Nanobody variants against prephenate dehydrogenase from Corallincola

Target sequence, possibly one domain of the enzyme: MSSHDQLFEHLSANLKQAYRQAIDADAILNEMLQLDVGKFDAVFRKDQGFECEAIRFVPYVEELAAEIEPLKSASPDKFEAQLKTWVSKLELLLRTLAEFKRNLKAK

Starting nanobody sequence: QVQLVEYGGGSVQAGGYLRLSCVASGSLSSMLIVGWYRQAPGKERELVASITSDSRTNYADSVKGRFTISRDNAKNTVYLQMNSLKPEDTAVYYCAAIRRGNGLLLYWGQGTQVTVSS

Modelled complex:
């Protein structure tokens, strides 16, 4: 088992966490907006690294998921840079989801 | 940092009315959407009404025609006018708001008790 196999196991686990949290966050957005959203801004600004522009969190998790195979196939001289970008996007997403739901379990 | 504070809760007889206020410590116009939730004892929290920054509204079926959500940006306040109150409306009512920060941010108030006696 290579060190990259262990790395991708960890990234996959973090991505699964992001999926669960995004589903929960999107349930709140669906309730409040009831899919009649009008002119809402995307969850993330264009300069925050994501290609998609969505008013829900799940599409951003899906973008990261779709980037896993290209990342596994990256040439050795591009791998580290691509990994760094992918991880920074995941960290932003997880941090944003945590802050989005900070008071969801309010006492 | 945004804080939401609810006012206007209390006890009222069935058929009565109450007006709840949710006062925001930040600019209300920067909130993408503000909503009222309620939670009765032993029940899950449910959305009652919501209003967007451009004043589009949405209501739960159980309150349509009886409750009205509105906003006053000058006072940084969102109101819930509750008419024709029923004992089933008894719950803690929470104000919630979504604003843009580093991504979307959700804020909750502490809640205000509404009790409707028959």

The site combined target helices, bearing Ile28, Leu29, Glu31, Met32, Glu99, Phe100, Asn103 and Leu104, with a loop stretch from Leu33 to Gln48. The nanobody met it with all three CDRs and several framework residues. Numbering is sequential along each chain and follows no antibody scheme, and every edit was made in the nanobody. All structures, and all judgments of whether binding rose, fell or held, were computed rather than measured.

Trial 1. R100I, in CDR3, was predicted to bind more weakly than the starting design. Arg100 had hydrogen-bonded to the backbone of target Asp41, Ala42 and Val43 and packed against Val43. The variant could not be placed reliably on the target, possibly because an isoleucine side chain has no donors to offer that loop.

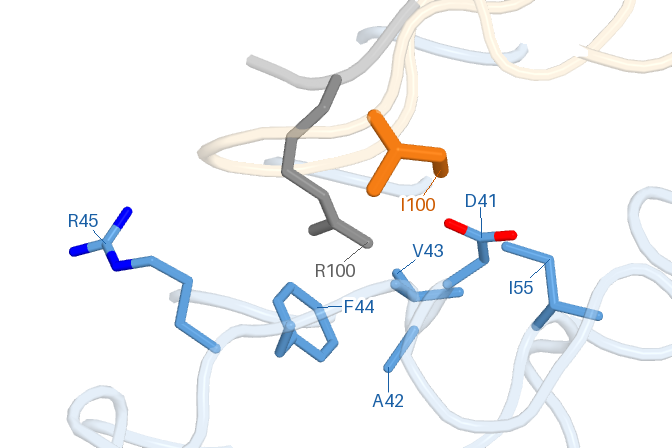
R100I near target Asp41, Ala42 and Val43, with the old side chain gray, the new one orange and target residues blue. Only one of the repeated predictions is pictured each time, with dashes for its possible hydrogen bonds; some don't hold up in repeat predictions, and the text doesn't count them.

Trial 2. With V34A in CDR1 and G101S in CDR3, predicted binding was essentially unchanged, and the starting design remained the running best. Before and after, position 34 only grazed target Met32 and position 101 target Arg45. Nanobody Asn102 gained a hydrogen bond to target Arg45 and nanobody Leu104 reached target Ile55, while nanobody Leu32 lost target Phe40. These shifts may have offset one another.

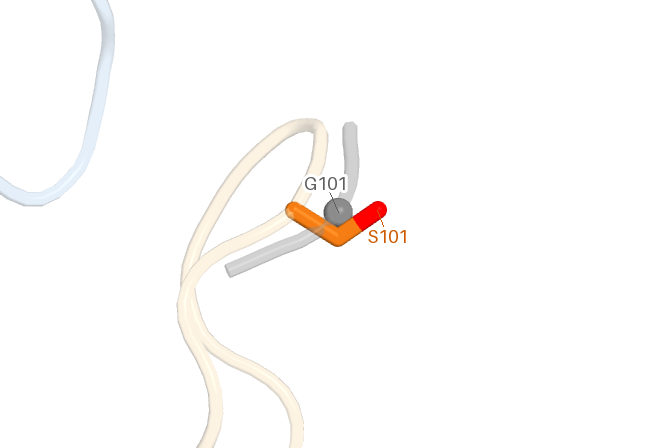
G101S, with no target residue close enough to be drawn.

Trial 3. R100V gave a nanobody predicted to bind more weakly, with no dependable pose. Like isoleucine, valine is branched and nonpolar, and it cannot reproduce arginine's hydrogen bonds to the backbone of target Asp41 through Val43. The two substitutions together suggested that this loop suited a long polar side chain.

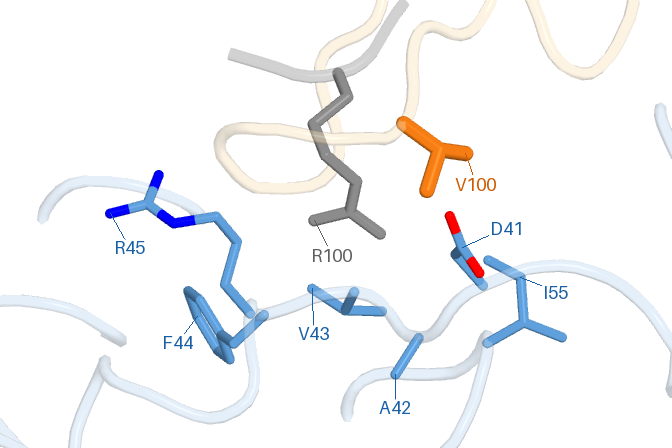
R100V near target Asp41, Ala42 and Val43.

Trial 4. The variant combining R56H in CDR2 with N102G in CDR3 was predicted to bind more tightly and became the running best. Arg56 had formed a salt bridge with target Asp36, whereas His56 made no lasting contact. Asn102 had hydrogen-bonded to target Gln48 and, through its backbone, to Thr96. Gly102 bonded to Gln48 through its own backbone.

Nanobody Leu104 gained packing on target Ile55 and nanobody Leu106 on target Leu104, while nanobody Leu105 loosened from target Glu99. Glycine's flexibility may have helped CDR3 settle, but this trial could not apportion the gain between the edits.

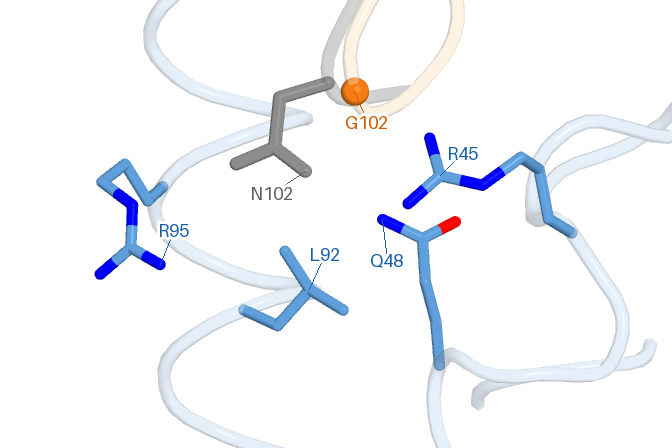
N102G near target Arg45, Gln48, Leu92 and Arg95.

Trial 5. H56R in CDR2, together with Y107S in CDR3, was predicted to bind more weakly than the running best. Arg56 restored the salt bridge with target Asp36, and Ser107 lost the faint contact that tyrosine had made with target Asn103. Nanobody Leu104 no longer packed on target Ile55. Whichever edit was responsible, regaining the charge pair was not enough to prevent the decline.

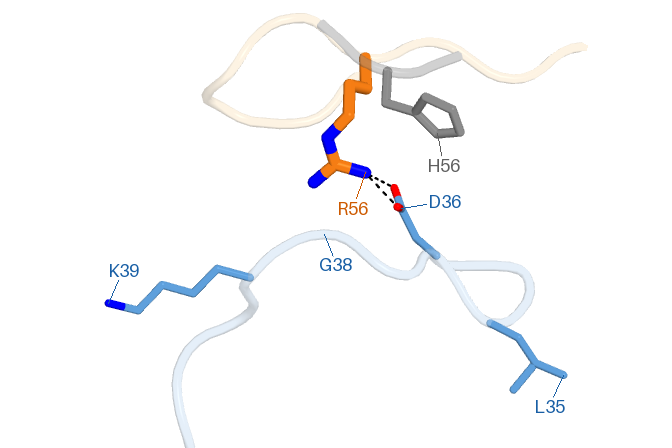
H56R near target Leu35, Asp36, Gly38 and Lys39.

Trial 6. D54F in CDR2 and L104Q in CDR3 yielded a variant predicted to bind far more weakly. Asp54 had only brushed target Lys39, but nanobody Leu104 had packed among target Leu29, Val43, Ile55 and Phe100. No reliable complex emerged. Placing a polar amide in that hydrophobic pocket was a plausible cause, although the exchange of a charge for an aromatic ring at position 54 may also have mattered.

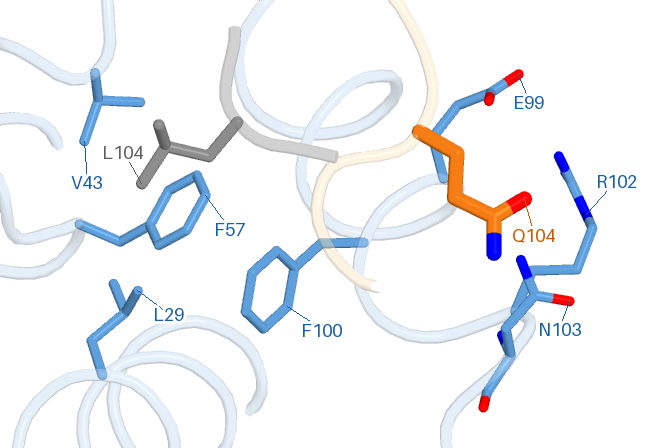
L104Q laid onto the earlier design's pose, near target Leu29, Val43, Phe57 and Phe100.

Trial 7. After the CDR3 edit L105N, the nanobody was predicted to bind far more weakly, and its position on the target became uncertain. Leu105 had made only light contact with target Glu99 and Phe100, too little to explain so large an effect. It lay between two well-packed nanobody leucines and may have helped hold their shared segment in shape.

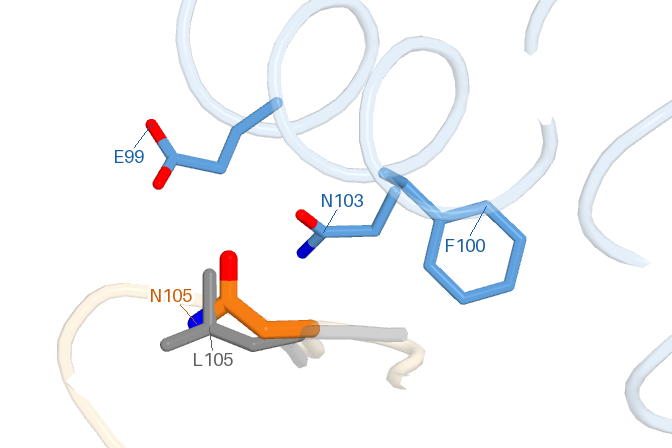
L105N near target Glu99, Phe100 and Asn103.

Trial 8. H56R alone was predicted to bind more weakly. Where His56 had no stable contact, Arg56 skimmed target Asp36, Gly38 and Lys39, this time without a salt bridge. Nanobody Ile33 gained packing on target Phe40, but nanobody Leu104 again lost target Ile55. With Gly102 present, histidine was therefore preferred to arginine, perhaps through an indirect effect on how the nanobody was seated.

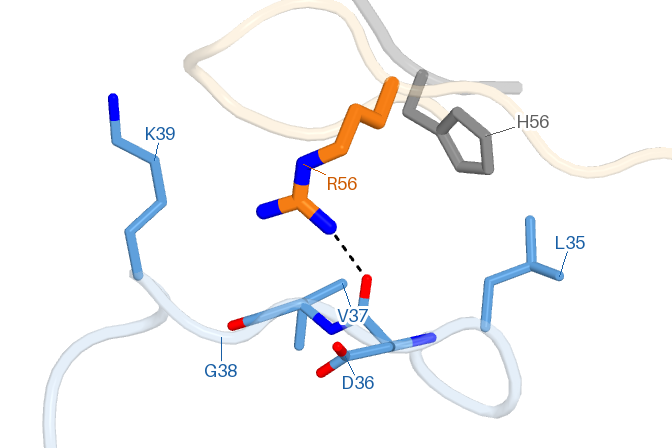
H56R near target Asp36, Val37, Gly38 and Lys39.

Trial 9. The CDR3 variant G101N was predicted to bind more weakly and could not be docked with certainty. Gly101 had been in marginal contact with target Arg45. Since serine had been tolerated here alongside V34A in an earlier background, glycine did not appear indispensable. The larger asparagine may have been harder for the loop to accommodate.

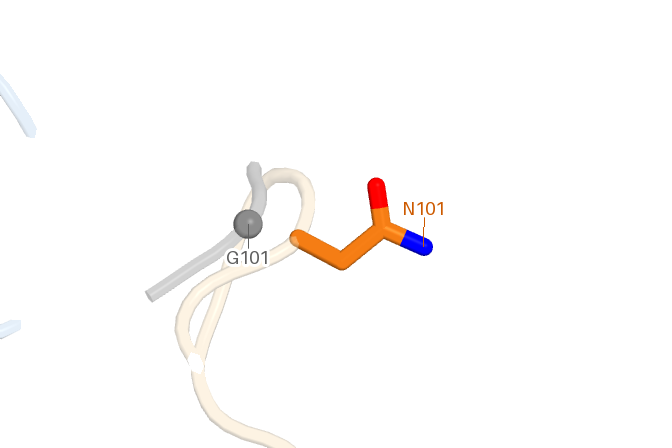
G101N, with no target residue near enough to appear.

Trial 10. With T57I in CDR2, the nanobody was predicted to bind more weakly. Neither threonine nor isoleucine maintained a contact with the target, and the only loss was the packing of framework Trp108 on target Asn103. The contacts offered no direct explanation.

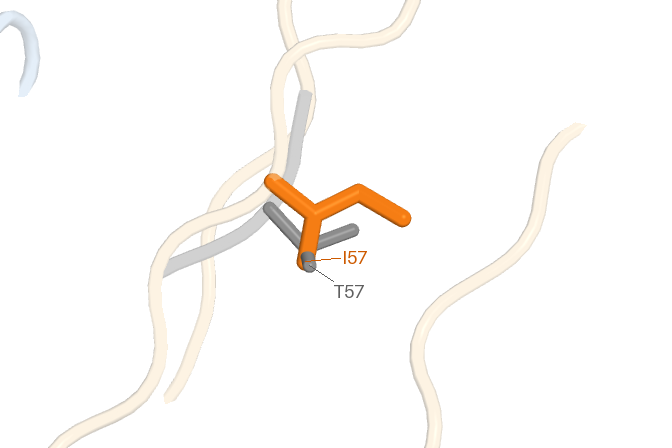
T57I, shown without target residues because none lay close enough.

Trial 11. L32D in CDR1, paired with L106F in CDR3, was predicted to bind far more weakly, leaving no trustworthy pose. Nanobody Leu32 had no persistent contact in the running best, though it had packed on target Phe40 at the start. Nanobody Leu106 had packed on target Phe100 and Leu104, with a backbone hydrogen bond to Asn103. Either a new charge near a nonpolar surface or a bulky ring against the helix could have been responsible.

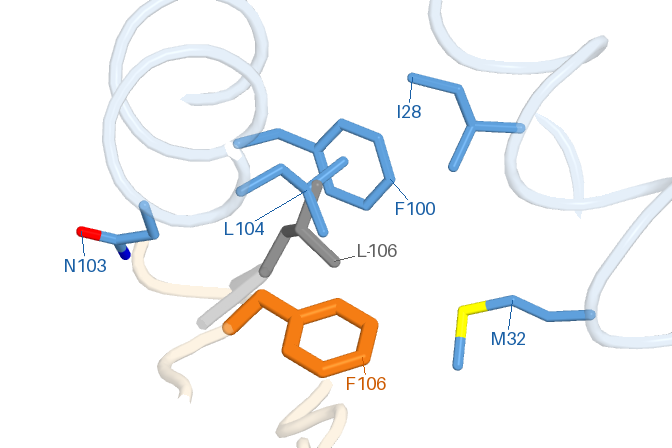
L106F near target Ile28, Met32, Phe100, Asn103 and Leu104.

Trial 12. The variant carrying N58W in CDR2 and L104I in CDR3 was predicted to bind more weakly, and its binding mode was unresolved. Asn58 had lain at the edge of contact with target Glu31. Isoleucine kept the hydrophobicity of nanobody Leu104 but branches nearer the backbone, which may have fitted target Leu29, Val43, Ile55 and Phe100 less well. The large tryptophan was an equally possible cause.

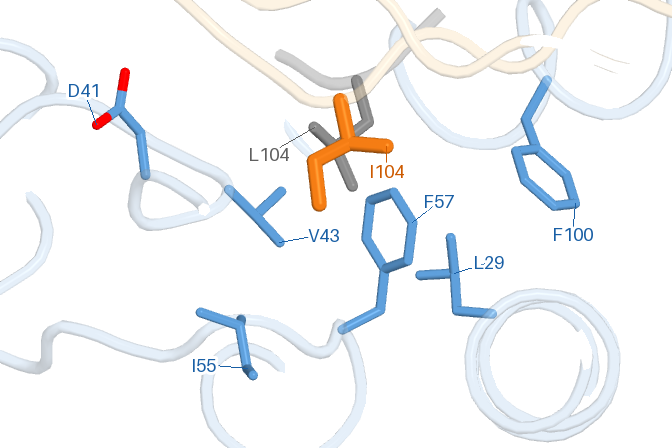
L104I near target Leu29, Val43, Ile55, Phe57 and Phe100.

Trial 13. Two adjacent CDR3 edits, G103Y and L104V, produced a nanobody predicted to bind far more weakly. Gly103 had lightly touched target Val43, Phe44 and Thr96, where a tyrosine might not have found room. Valine, being shorter than leucine, might have underfilled the neighbouring pocket. The complex was too uncertain to distinguish these explanations.

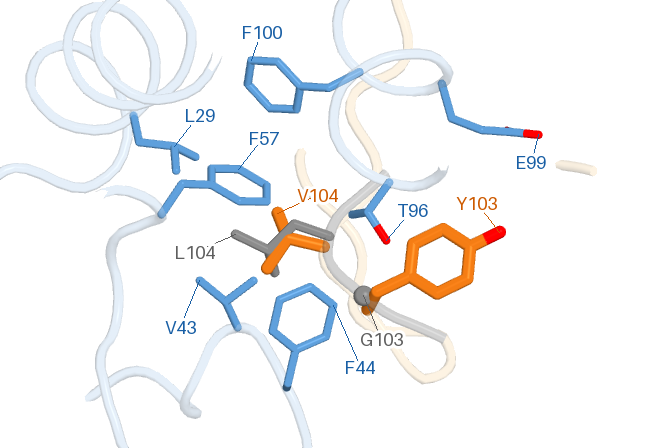
L104V and G103Y near target Leu29, Val43, Phe44, Thr96 and Phe100.

Trial 14. I33T, in CDR1, was predicted to bind more weakly. Threonine still packed on target Met32 and Leu33, as isoleucine had. Nanobody Ala96 gained contact with target Met32, and nanobody Ile98 with target Leu29 and Leu33. However, nanobody Gly102 lost its backbone bond to target Gln48, and framework Trp108 left target Asn103. The smaller, more polar residue probably matched this hydrophobic patch less well, despite the added contacts.

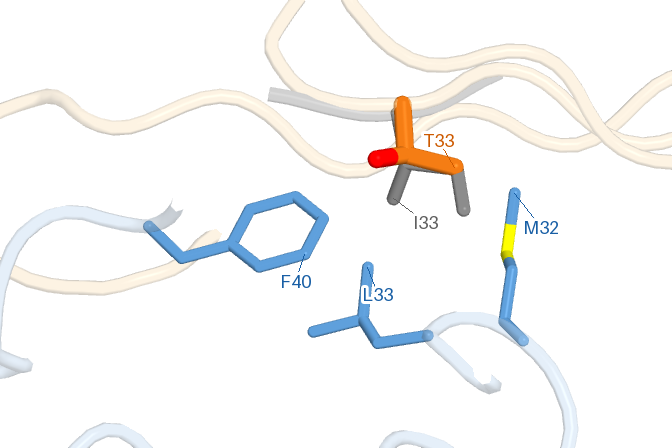
I33T near target Met32, Leu33 and Phe40.

Trial 15. With G35I in CDR1 and L106W in CDR3, the nanobody was predicted to bind far more weakly, and no convincing pose was found. Gly35 had just reached target Met32, while nanobody Leu106 had rested on target Phe100 and Leu104 and bonded through its backbone to Asn103. Both edits added considerable bulk facing the target helices, so crowding at either position was plausible.

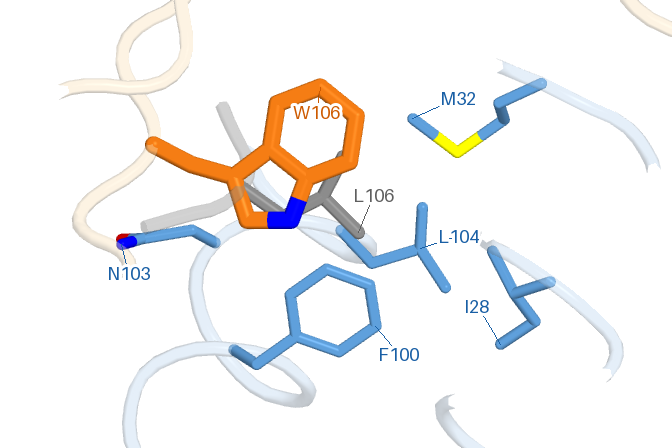
L106W near target Ile28, Met32, Phe100, Asn103 and Leu104.

Trial 16. The CDR3 edit L104Y was predicted to bind far more tightly, and this variant became the running best. Tyr104 kept leucine's packing on target Leu29, Val43, Ile55 and Phe100, added Ala42 and Phe57, and hydrogen-bonded to the backbone of Asp41. Nanobody Leu32, Ile33 and His56 also gained packing on target Asp41, Phe40 and Gly38, respectively.

The ring apparently filled the pocket more completely while its hydroxyl found a polar partner. This reading was consistent with the earlier glutamine, isoleucine and valine variants, none of which supplied both features.

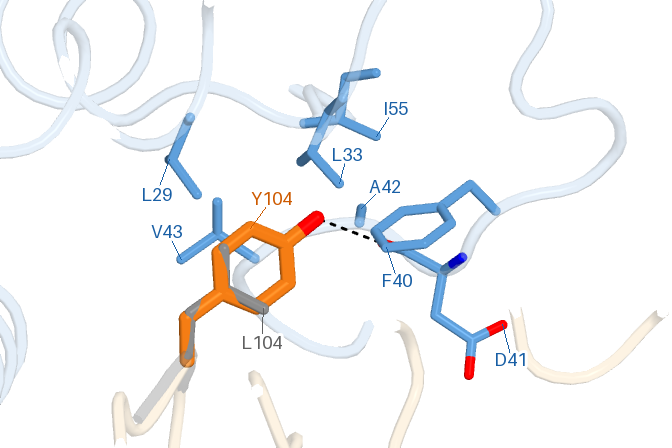
L104Y near target Leu29, Asp41, Ala42, Val43 and Ile55.

Trial 17. T52S, in CDR2, was predicted to bind more weakly than the new running best. Thr52 had packed on target Val37 and Phe40, whereas serine held no consistent contact. Nanobody His56 also lost target Gly38, and nanobody Leu105 lost target Glu99. Because serine retains the hydroxyl, the missing methyl group was the likely cause.

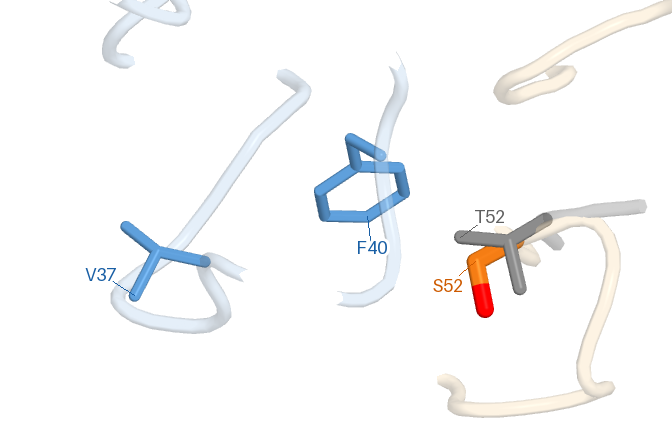
T52S near target Val37 and Phe40.

Trial 18. The CDR1 variant G35N was predicted to bind far more weakly and lacked a well-defined pose. Gly35 had no regular target contact in the running best, so lost contacts did not explain the result. Considered with the earlier G35I variant, it suggested little room for a side chain, whether near target Met32 or within the nanobody's own fold.

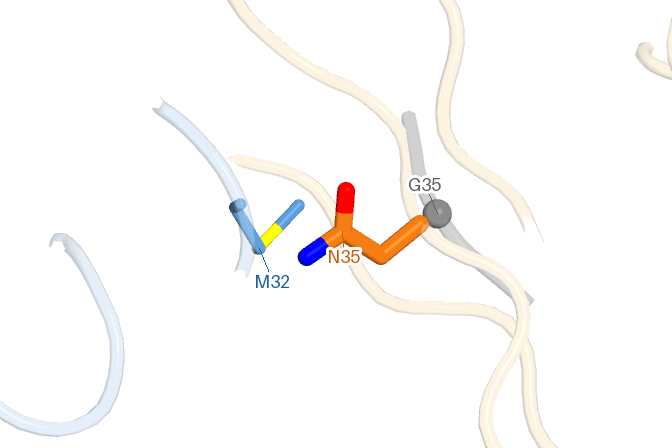
G35N laid onto the earlier design's pose, near target Met32.

Trial 19. Y104I and L106Y, both in CDR3, together gave a variant predicted to bind far more weakly, with no credible placement. Isoleucine could supply neither Tyr104's broad pocket packing nor its hydrogen bond to target Asp41. Tyrosine at position 106 replaced a leucine fitted against target Phe100, Asn103 and Leu104. Every aromatic tried at 106 accompanied a large decline, but always with a second edit, so its own cost remained unknown.

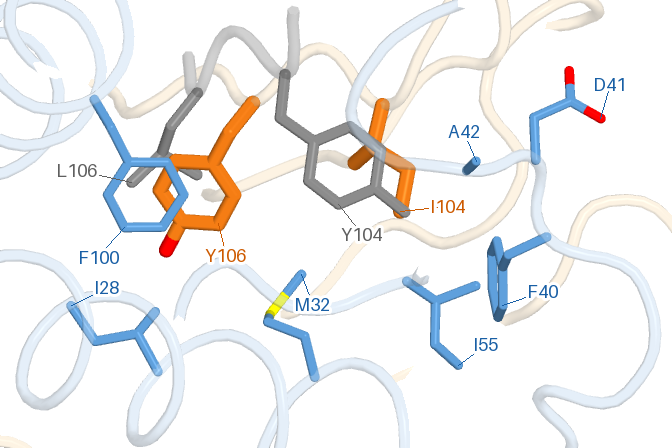
Y104I and L106Y near target Ile28, Met32, Asp41, Ile55 and Phe100.

The best design overall came from trial 16 and carried R56H, N102G and L104Y. It was predicted to bind far more tightly than the starting nanobody, although its modelled interface was only moderately confident.

Final nanobody sequence: QVQLVEYGGGSVQAGGYLRLSCVASGSLSSMLIVGWYRQAPGKERELVASITSDSHTNYADSVKGRFTISRDNAKNTVYLQMNSLKPEDTAVYYCAAIRRGGGYLLYWGQGTQVTVSS

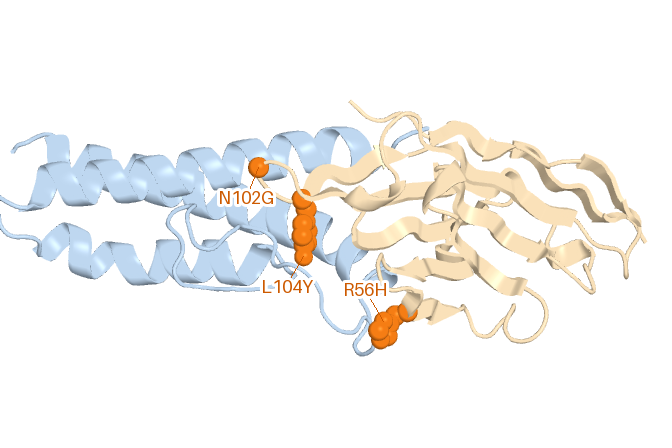
The final complex, with the target pale blue, the nanobody pale orange and side chains that differ from the start as orange spheres.

Against this target, the predictions favored an interface centred on CDR3. The clearest preference was for tyrosine at nanobody position 104, filling the pocket of target Leu29, Ala42, Val43, Ile55, Phe57 and Phe100 and bonding to the Asp41 backbone. Position 100 favored arginine, which in the final model formed a salt bridge with target Asp41 and a hydrogen bond to the Ala42 backbone. Leucines at 105 and 106 lay along the target helix from Glu99 to Leu104, and glycines at 101 and 102 offered backbone bonds to target Arg45 and Gln48.

Outside CDR3, the predictions favored hydrophobic Ile33 against target Met32, Leu33 and Phe40, the methyl-bearing Thr52 against target Val37 and Phe40, and histidine over arginine at 56. Framework Tyr37, Leu47, Tyr94 and Trp108 added contacts but were not varied.

The predictions disfavored branched nonpolar residues at nanobody position 100, asparagine at 35, 101 or 105, threonine at 33, serine at 52 and isoleucine at 57. On the weaker evidence of paired edits, they also disfavored glutamine, isoleucine or valine at 104 and aromatic residues at 103 or 106.